Reshaping a minibinder against bacterial cytidine deaminase

Cytidine deaminase is the enzyme that converts cytidine to uridine, and our target is a bacterial version.

Target sequence: MDKEIIEKLKKKAREAREKAYVPYSEFPVGAALLTVGGNIYTGCNIENASFGLTNCAERTAIFKAVSAGETEFKAMAIVGDTPGPVSPCGACRQVMNEFSPEMDIHLYNLAEDKEFTTAAELLPGFFTSKDMDR

Starting binder, 94 residues: GGGEKKYSLKELLELLEYVAKLAKNGKFDEAKEFVREQFPDNKQLLSIFLYVVDKLEKLKENVKDEEEYEKEFEKIYEYGKKWVRYYYYHNRQN

The site is mostly loops. It includes a stretch from the target's Tyr24 to Val29, a polar patch around Asn45 and Glu47, the helical Phe51, and a segment from Asp81 to Ala91. The binder meets it mainly with its fourth helix. Every structure and binding effect described here is computed, and none is measured. Each design is made from the running best and compared with it.

Design 1. Tyr79Gln replaces a binder ring that rests on the target's Phe27 and hydrogen-bonds to the backbone of Asp81. The design scores far below the running best, and no reliable pose emerges. Glutamine can still form hydrogen bonds, so the missing ring, with its reach and flat surface, is the likely problem.

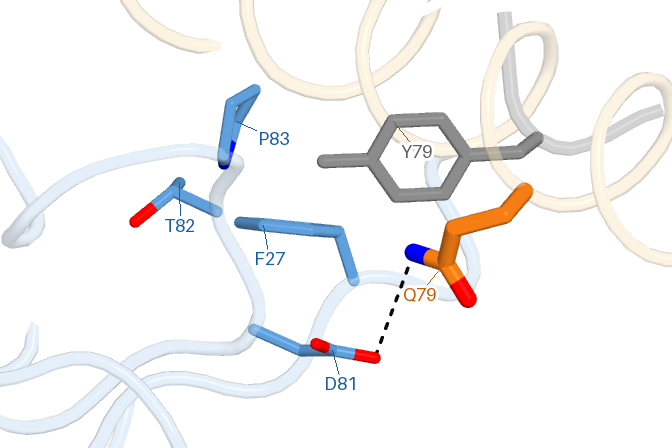
Tyr79Gln near the target's Phe27, Asp81 and Pro83, with the old side chain gray, the new one orange and target residues blue. Here and below, any dashes link polar atoms that lie close in one sampled model; the description keeps to bonds found in a majority of the models.

Design 2. Tyr86Leu, His90Trp and Asn94Leu come together. On the target, Tyr86 touches Phe27 and Val29, His90 hydrogen-bonds to Asn45 and Glu47, and Asn94 lies against Phe51. The score falls far below the running best, with the binder's placement uncertain. Tryptophan may be too bulky for the polar patch, but the three effects cannot be separated.

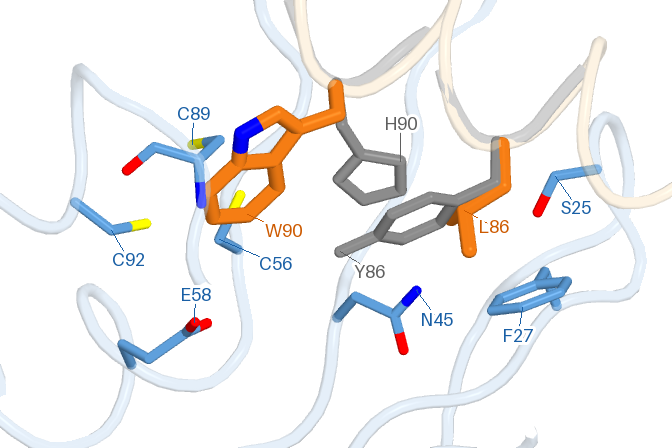
His90Trp and Tyr86Leu, overlaid on the earlier pose, near the target's Phe27, Asn45 and Cys56.

Design 3. Lys82Asp reverses the charge of a binder residue that forms a salt bridge with the target's Glu26. It scores far below the running best and yields no dependable pose. An attraction has probably become a repulsion between two acids.

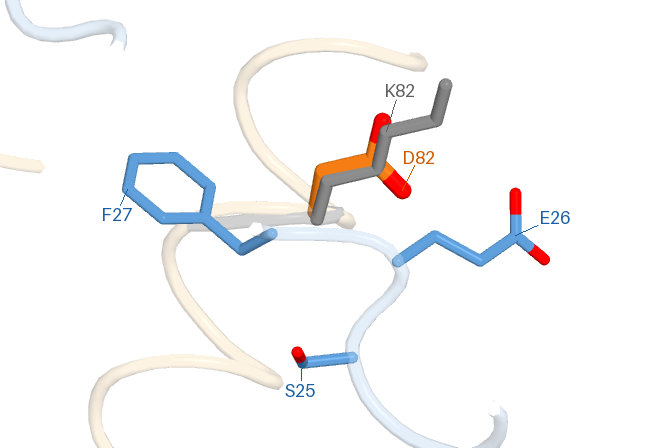
Lys82Asp, overlaid on the earlier pose, beside the target's Ser25, Glu26 and Phe27.

Design 4. Lys43Pro alters a position in the binder's third helix that has no lasting contact with the target. The score is about level with the running best, which stays in place. Proline makes no steady contact either, and although it often disrupts helices, it seems tolerated here.

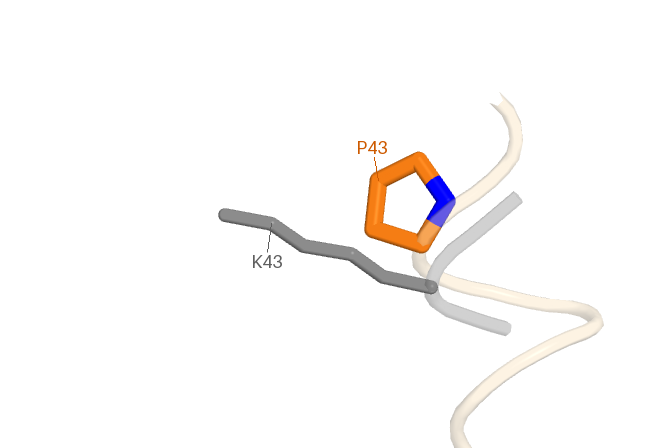
Lys43Pro, with no target residue near enough to draw.

Design 5. Lys82Thr, His90Met and Asn94Trp change the binder's partners for the target's Glu26, the Asn45 and Glu47 pair, and Phe51, respectively. This combination scores far below the running best, without a trustworthy pose. Threonine cannot form the salt bridge and methionine is a poor stand-in for histidine's hydrogen bonds, so either loss could contribute.

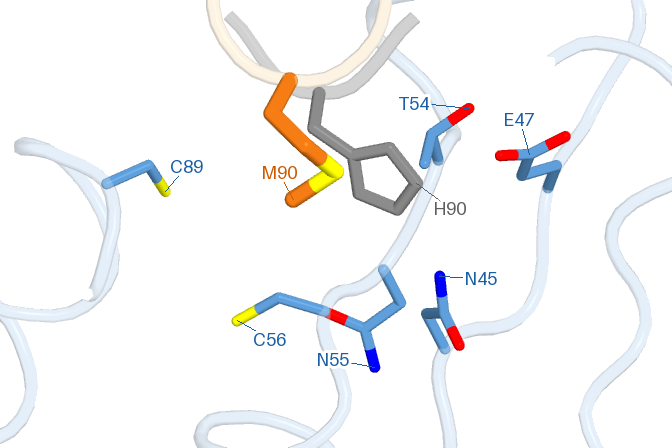
His90Met among the target's Asn45, Glu47, Thr54 and Cys56.

Design 6. Tyr86Arg swaps out the binder ring lying against the target's Phe27 and Val29. The result is far below the running best, and the model cannot place the binder with confidence. A flexible, charged side chain is probably a poor match for those two nonpolar neighbours.

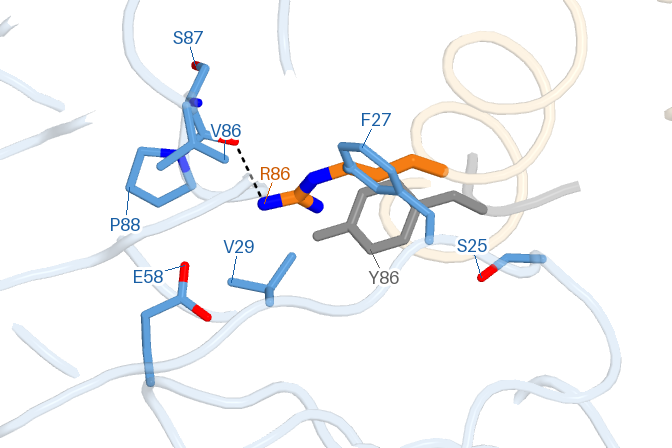
Tyr86Arg with the target's Phe27, Val29 and Glu58 around it.

Design 7. Asn94Ile changes the binder's last residue, which touches the target's Phe51. It scores roughly even with the running best and is not kept. Isoleucine holds no steady contact, suggesting that the original one contributes little.

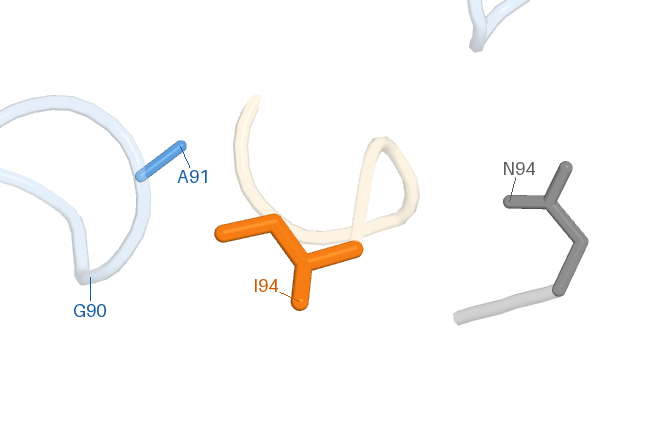
Asn94Ile near the target's Gly90 and Ala91, with the old binder overlaid on the new pose.

Design 8. Next are Tyr79Phe, Trp83Gln and Gln93His. Tyr79 meets the target's Phe27 and Asp81, Trp83 spans Phe27, Thr82 and Pro83, and Gln93 has no regular partner. The design scores below the running best, and its pose is uncertain. Losing the tyrosine hydroxyl or the broad tryptophan ring could each explain this.

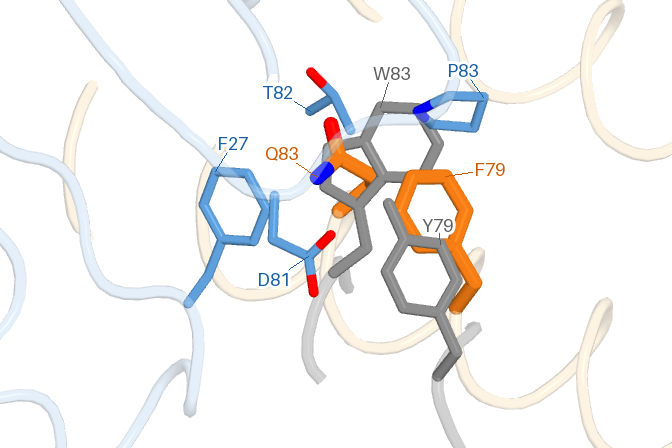
Tyr79Phe and Trp83Gln beside the target's Phe27, Asp81, Thr82 and Pro83.

Design 9. Tyr79Ser and Trp83Val shrink those same two binder residues, while Arg85Val replaces a side chain that touches the target's Tyr24 and Ser25 and hydrogen-bonds to the Tyr24 backbone. Together they score far below the running best, with no convincing pose. The shorter side chains probably leave much of this surface uncovered.

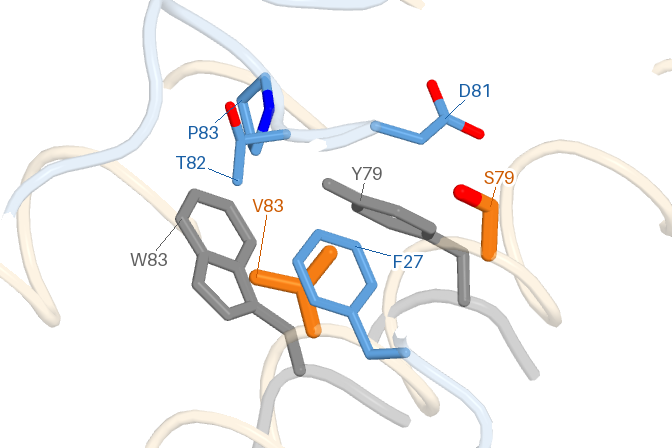
Trp83Val and Tyr79Ser facing the target's Phe27, Thr82 and Pro83.

Design 10. Lys82Met, Trp83Met and Tyr86Phe alter the binder's salt bridge to the target's Glu26 and two of its rings on Phe27. The score lands far below the running best, and the pose is unresolved. A charge, a ring and a hydroxyl all disappear at once, so we cannot tell whether the mild Tyr86Phe would be tolerated alone.

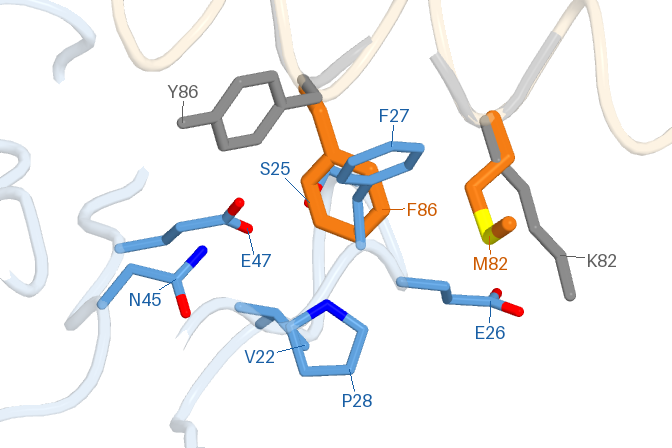
Tyr86Phe and Lys82Met, overlaid on the earlier pose, near the target's Ser25, Glu26 and Phe27.

Design 11. Ser47Glu, Tyr88Phe and Tyr89Ile are made together. The binder's Ser47 has no steady partner, Tyr88 leans on the target's Phe51, and Tyr89 touches Tyr24 and Phe51 while its backbone hydrogen-bonds to Thr54. This design scores above the running best, and all three substitutions carry forward. Phe88 stays on Phe51, and Ile89 nestles among the target's Tyr24, Ser25, Glu47, Phe51 and Thr54. The backbone bond is gone, the binder's Arg85 no longer packs against Tyr24, and the new glutamate has no lasting contact. A snugger fit at position 89 is a plausible cause, though it is not isolated.

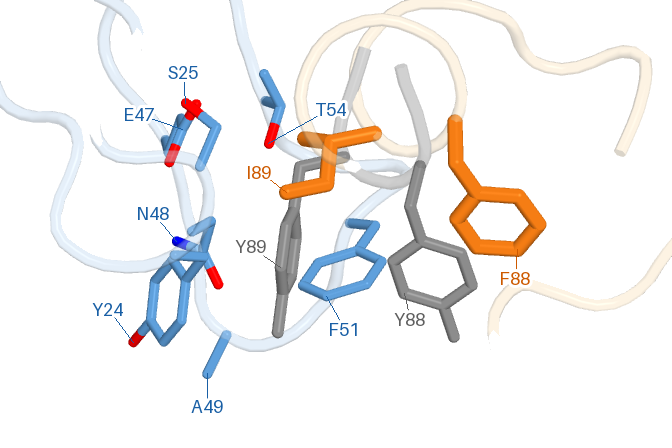
Tyr89Ile and Tyr88Phe near the target's Tyr24, Glu47, Phe51 and Thr54.

Design 12. Tyr86Glu puts an acid in place of the binder ring on the target's Phe27 and Val29. It scores far below the running best, and no credible pose results. With both charges now faring badly here, the spot appears to favor an uncharged side chain, perhaps tyrosine specifically.

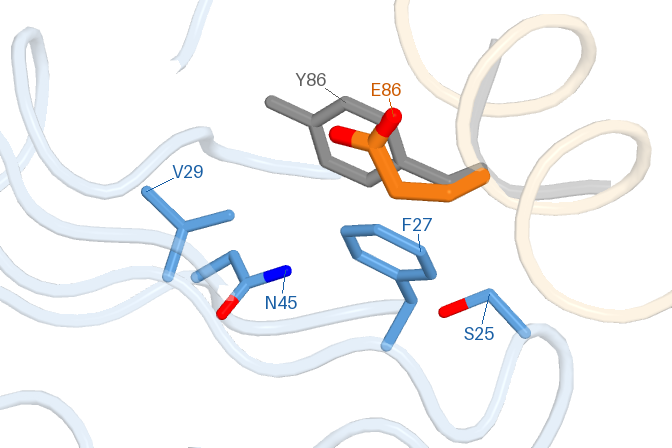
Tyr86Glu beside the target's Ser25, Phe27, Val29 and Asn45.

Design 13. Ile89Asn makes a polar residue of the binder side chain tucked between the target's Tyr24, Phe51 and their neighbours. The score drops below the running best. Asparagine only grazes the pocket, and the binder's His90 now touches the target's Glu47 without hydrogen-bonding to it. Since the two residues are similar in size, nonpolar packing is probably what matters.

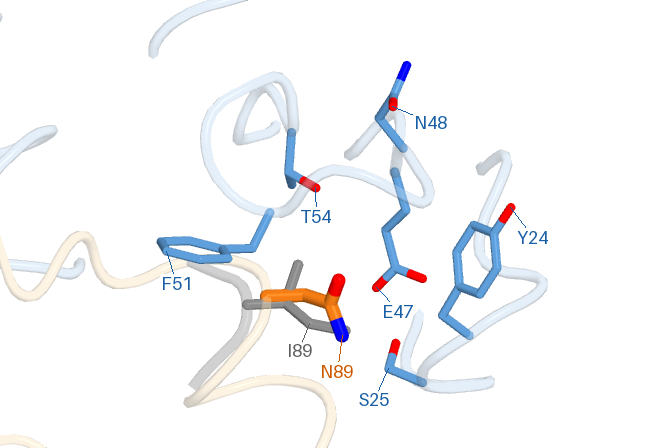
Ile89Asn amid the target's Tyr24, Glu47, Asn48, Phe51 and Thr54.

Design 14. Lys82His, Tyr86Phe and Ile89Arg change the binder's contacts with the target's Glu26, with Phe27 and Val29, and with the pocket by Tyr24. They score far below the running best, leaving the pose in doubt. Histidine is short and mostly neutral, and arginine may not fit the pocket, but neither can be singled out.

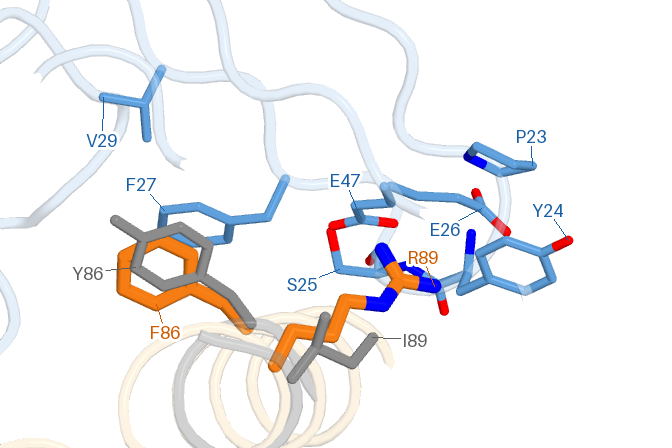
Ile89Arg and Tyr86Phe, overlaid on the earlier pose, near the target's Tyr24, Phe27, Val29 and Glu47.

Design 15. Here we have Lys43Arg, Tyr51Trp and Arg85Leu. The binder's Lys43 has no steady contact, its Tyr51 rests on the target's Pro83, and Arg85 now touches only Ser25. The design comes in below the running best. Arg43 finds no partner, Trp51 stays on Pro83, and Leu85 touches Tyr24 and Ser25, while Ile89 loses Ser25. These small shifts do not clearly explain the decline.

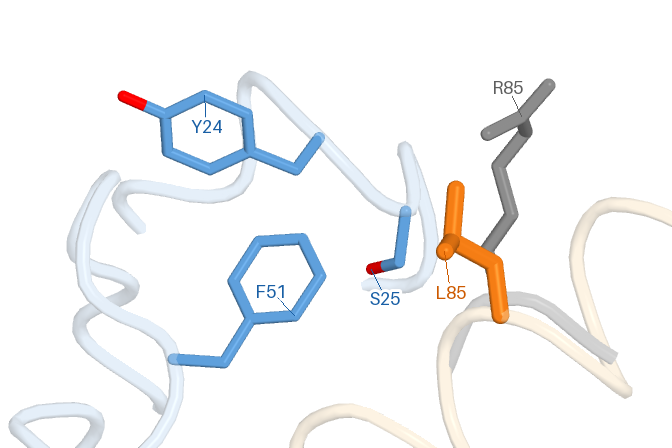
Arg85Leu next to the target's Tyr24, Ser25 and Phe51.

Design 16. Asn91Lys lengthens a binder residue that only brushes the target's Cys89 and Gly90. It scores above the running best and is kept. Lysine lies against Cys89 and hydrogen-bonds to the backbone of Ser87, while the binder's Arg85 gains a hydrogen bond to the Tyr24 backbone. The extra reach likely lets it engage a loop that asparagine could hardly use.

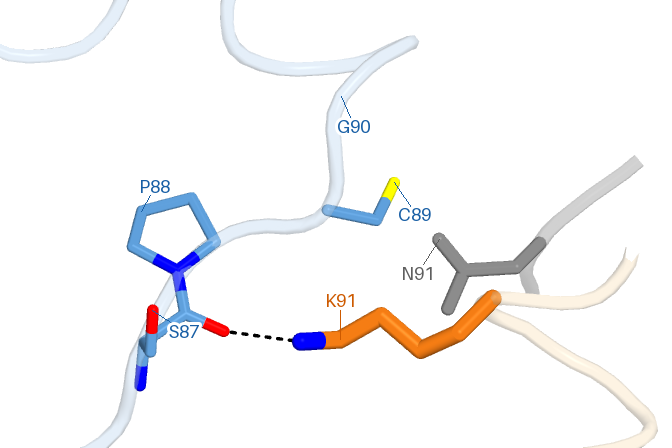
Asn91Lys along the target's Ser87, Pro88, Cys89 and Gly90.

Design 17. Ile48Phe and Tyr69Phe change binder residues without steady target contacts. They come with Arg85Lys, where arginine currently touches the target's Ser25, bonds to the Tyr24 backbone and forms a salt bridge with Glu26. The trio scores above the running best and is adopted. Phe48 reaches the target's Pro83, while the binder's Trp83 lets go of Thr82 and Pro83. Lys85 keeps only Ser25, and Phe69 has no steady partner. The new ring on proline may outweigh the lost contacts, but no design tests it alone.

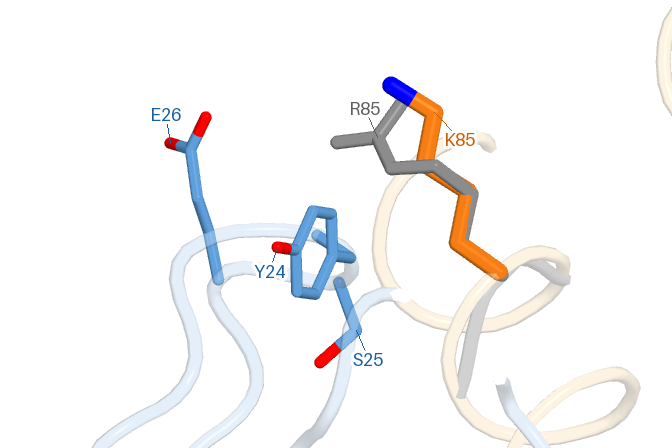
Arg85Lys beside the target's Tyr24, Ser25 and Glu26.

Design 17 is the best overall. It carries Ser47Glu, Ile48Phe, Tyr69Phe, Arg85Lys, Tyr88Phe, Tyr89Ile and Asn91Lys, and scores far above the start, with a confidently predicted interface.

Final sequence: GGGEKKYSLKELLELLEYVAKLAKNGKFDEAKEFVREQFPDNKQLLEFFLYVVDKLEKLKENVKDEEEFEKEFEKIYEYGKKWVKYYFIHKRQN

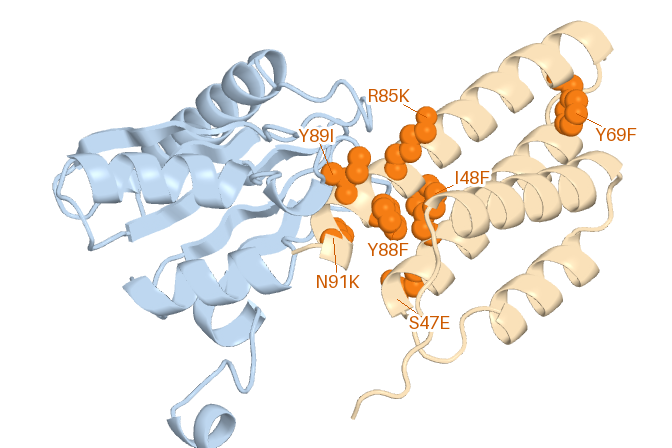
The final complex, with the target pale blue, the binder pale orange and the side chains that differ from the start as orange spheres.

So what does this target want? The predictions favor binder rings around the target's Phe27: Tyr79, Trp83 and Tyr86. They also favor a positive Lys82 facing Glu26, a compact nonpolar Ile89 between Tyr24 and Phe51, and a long Lys91 reaching the Ser87 backbone. Single substitutions support the choices at 79, 82, 86, 89 and 91. The case is less direct for Trp83, for His90 bonding to the target's Asn45 and Glu47, for Phe88 on Phe51, and for the binder's Phe48 and Tyr51 on Pro83, since these change only in groups.

The predictions argue against losing the ring at binder position 79, placing an acid at 82, putting either charge at 86, or making 89 polar. Positions 43 and 94 appear more forgiving.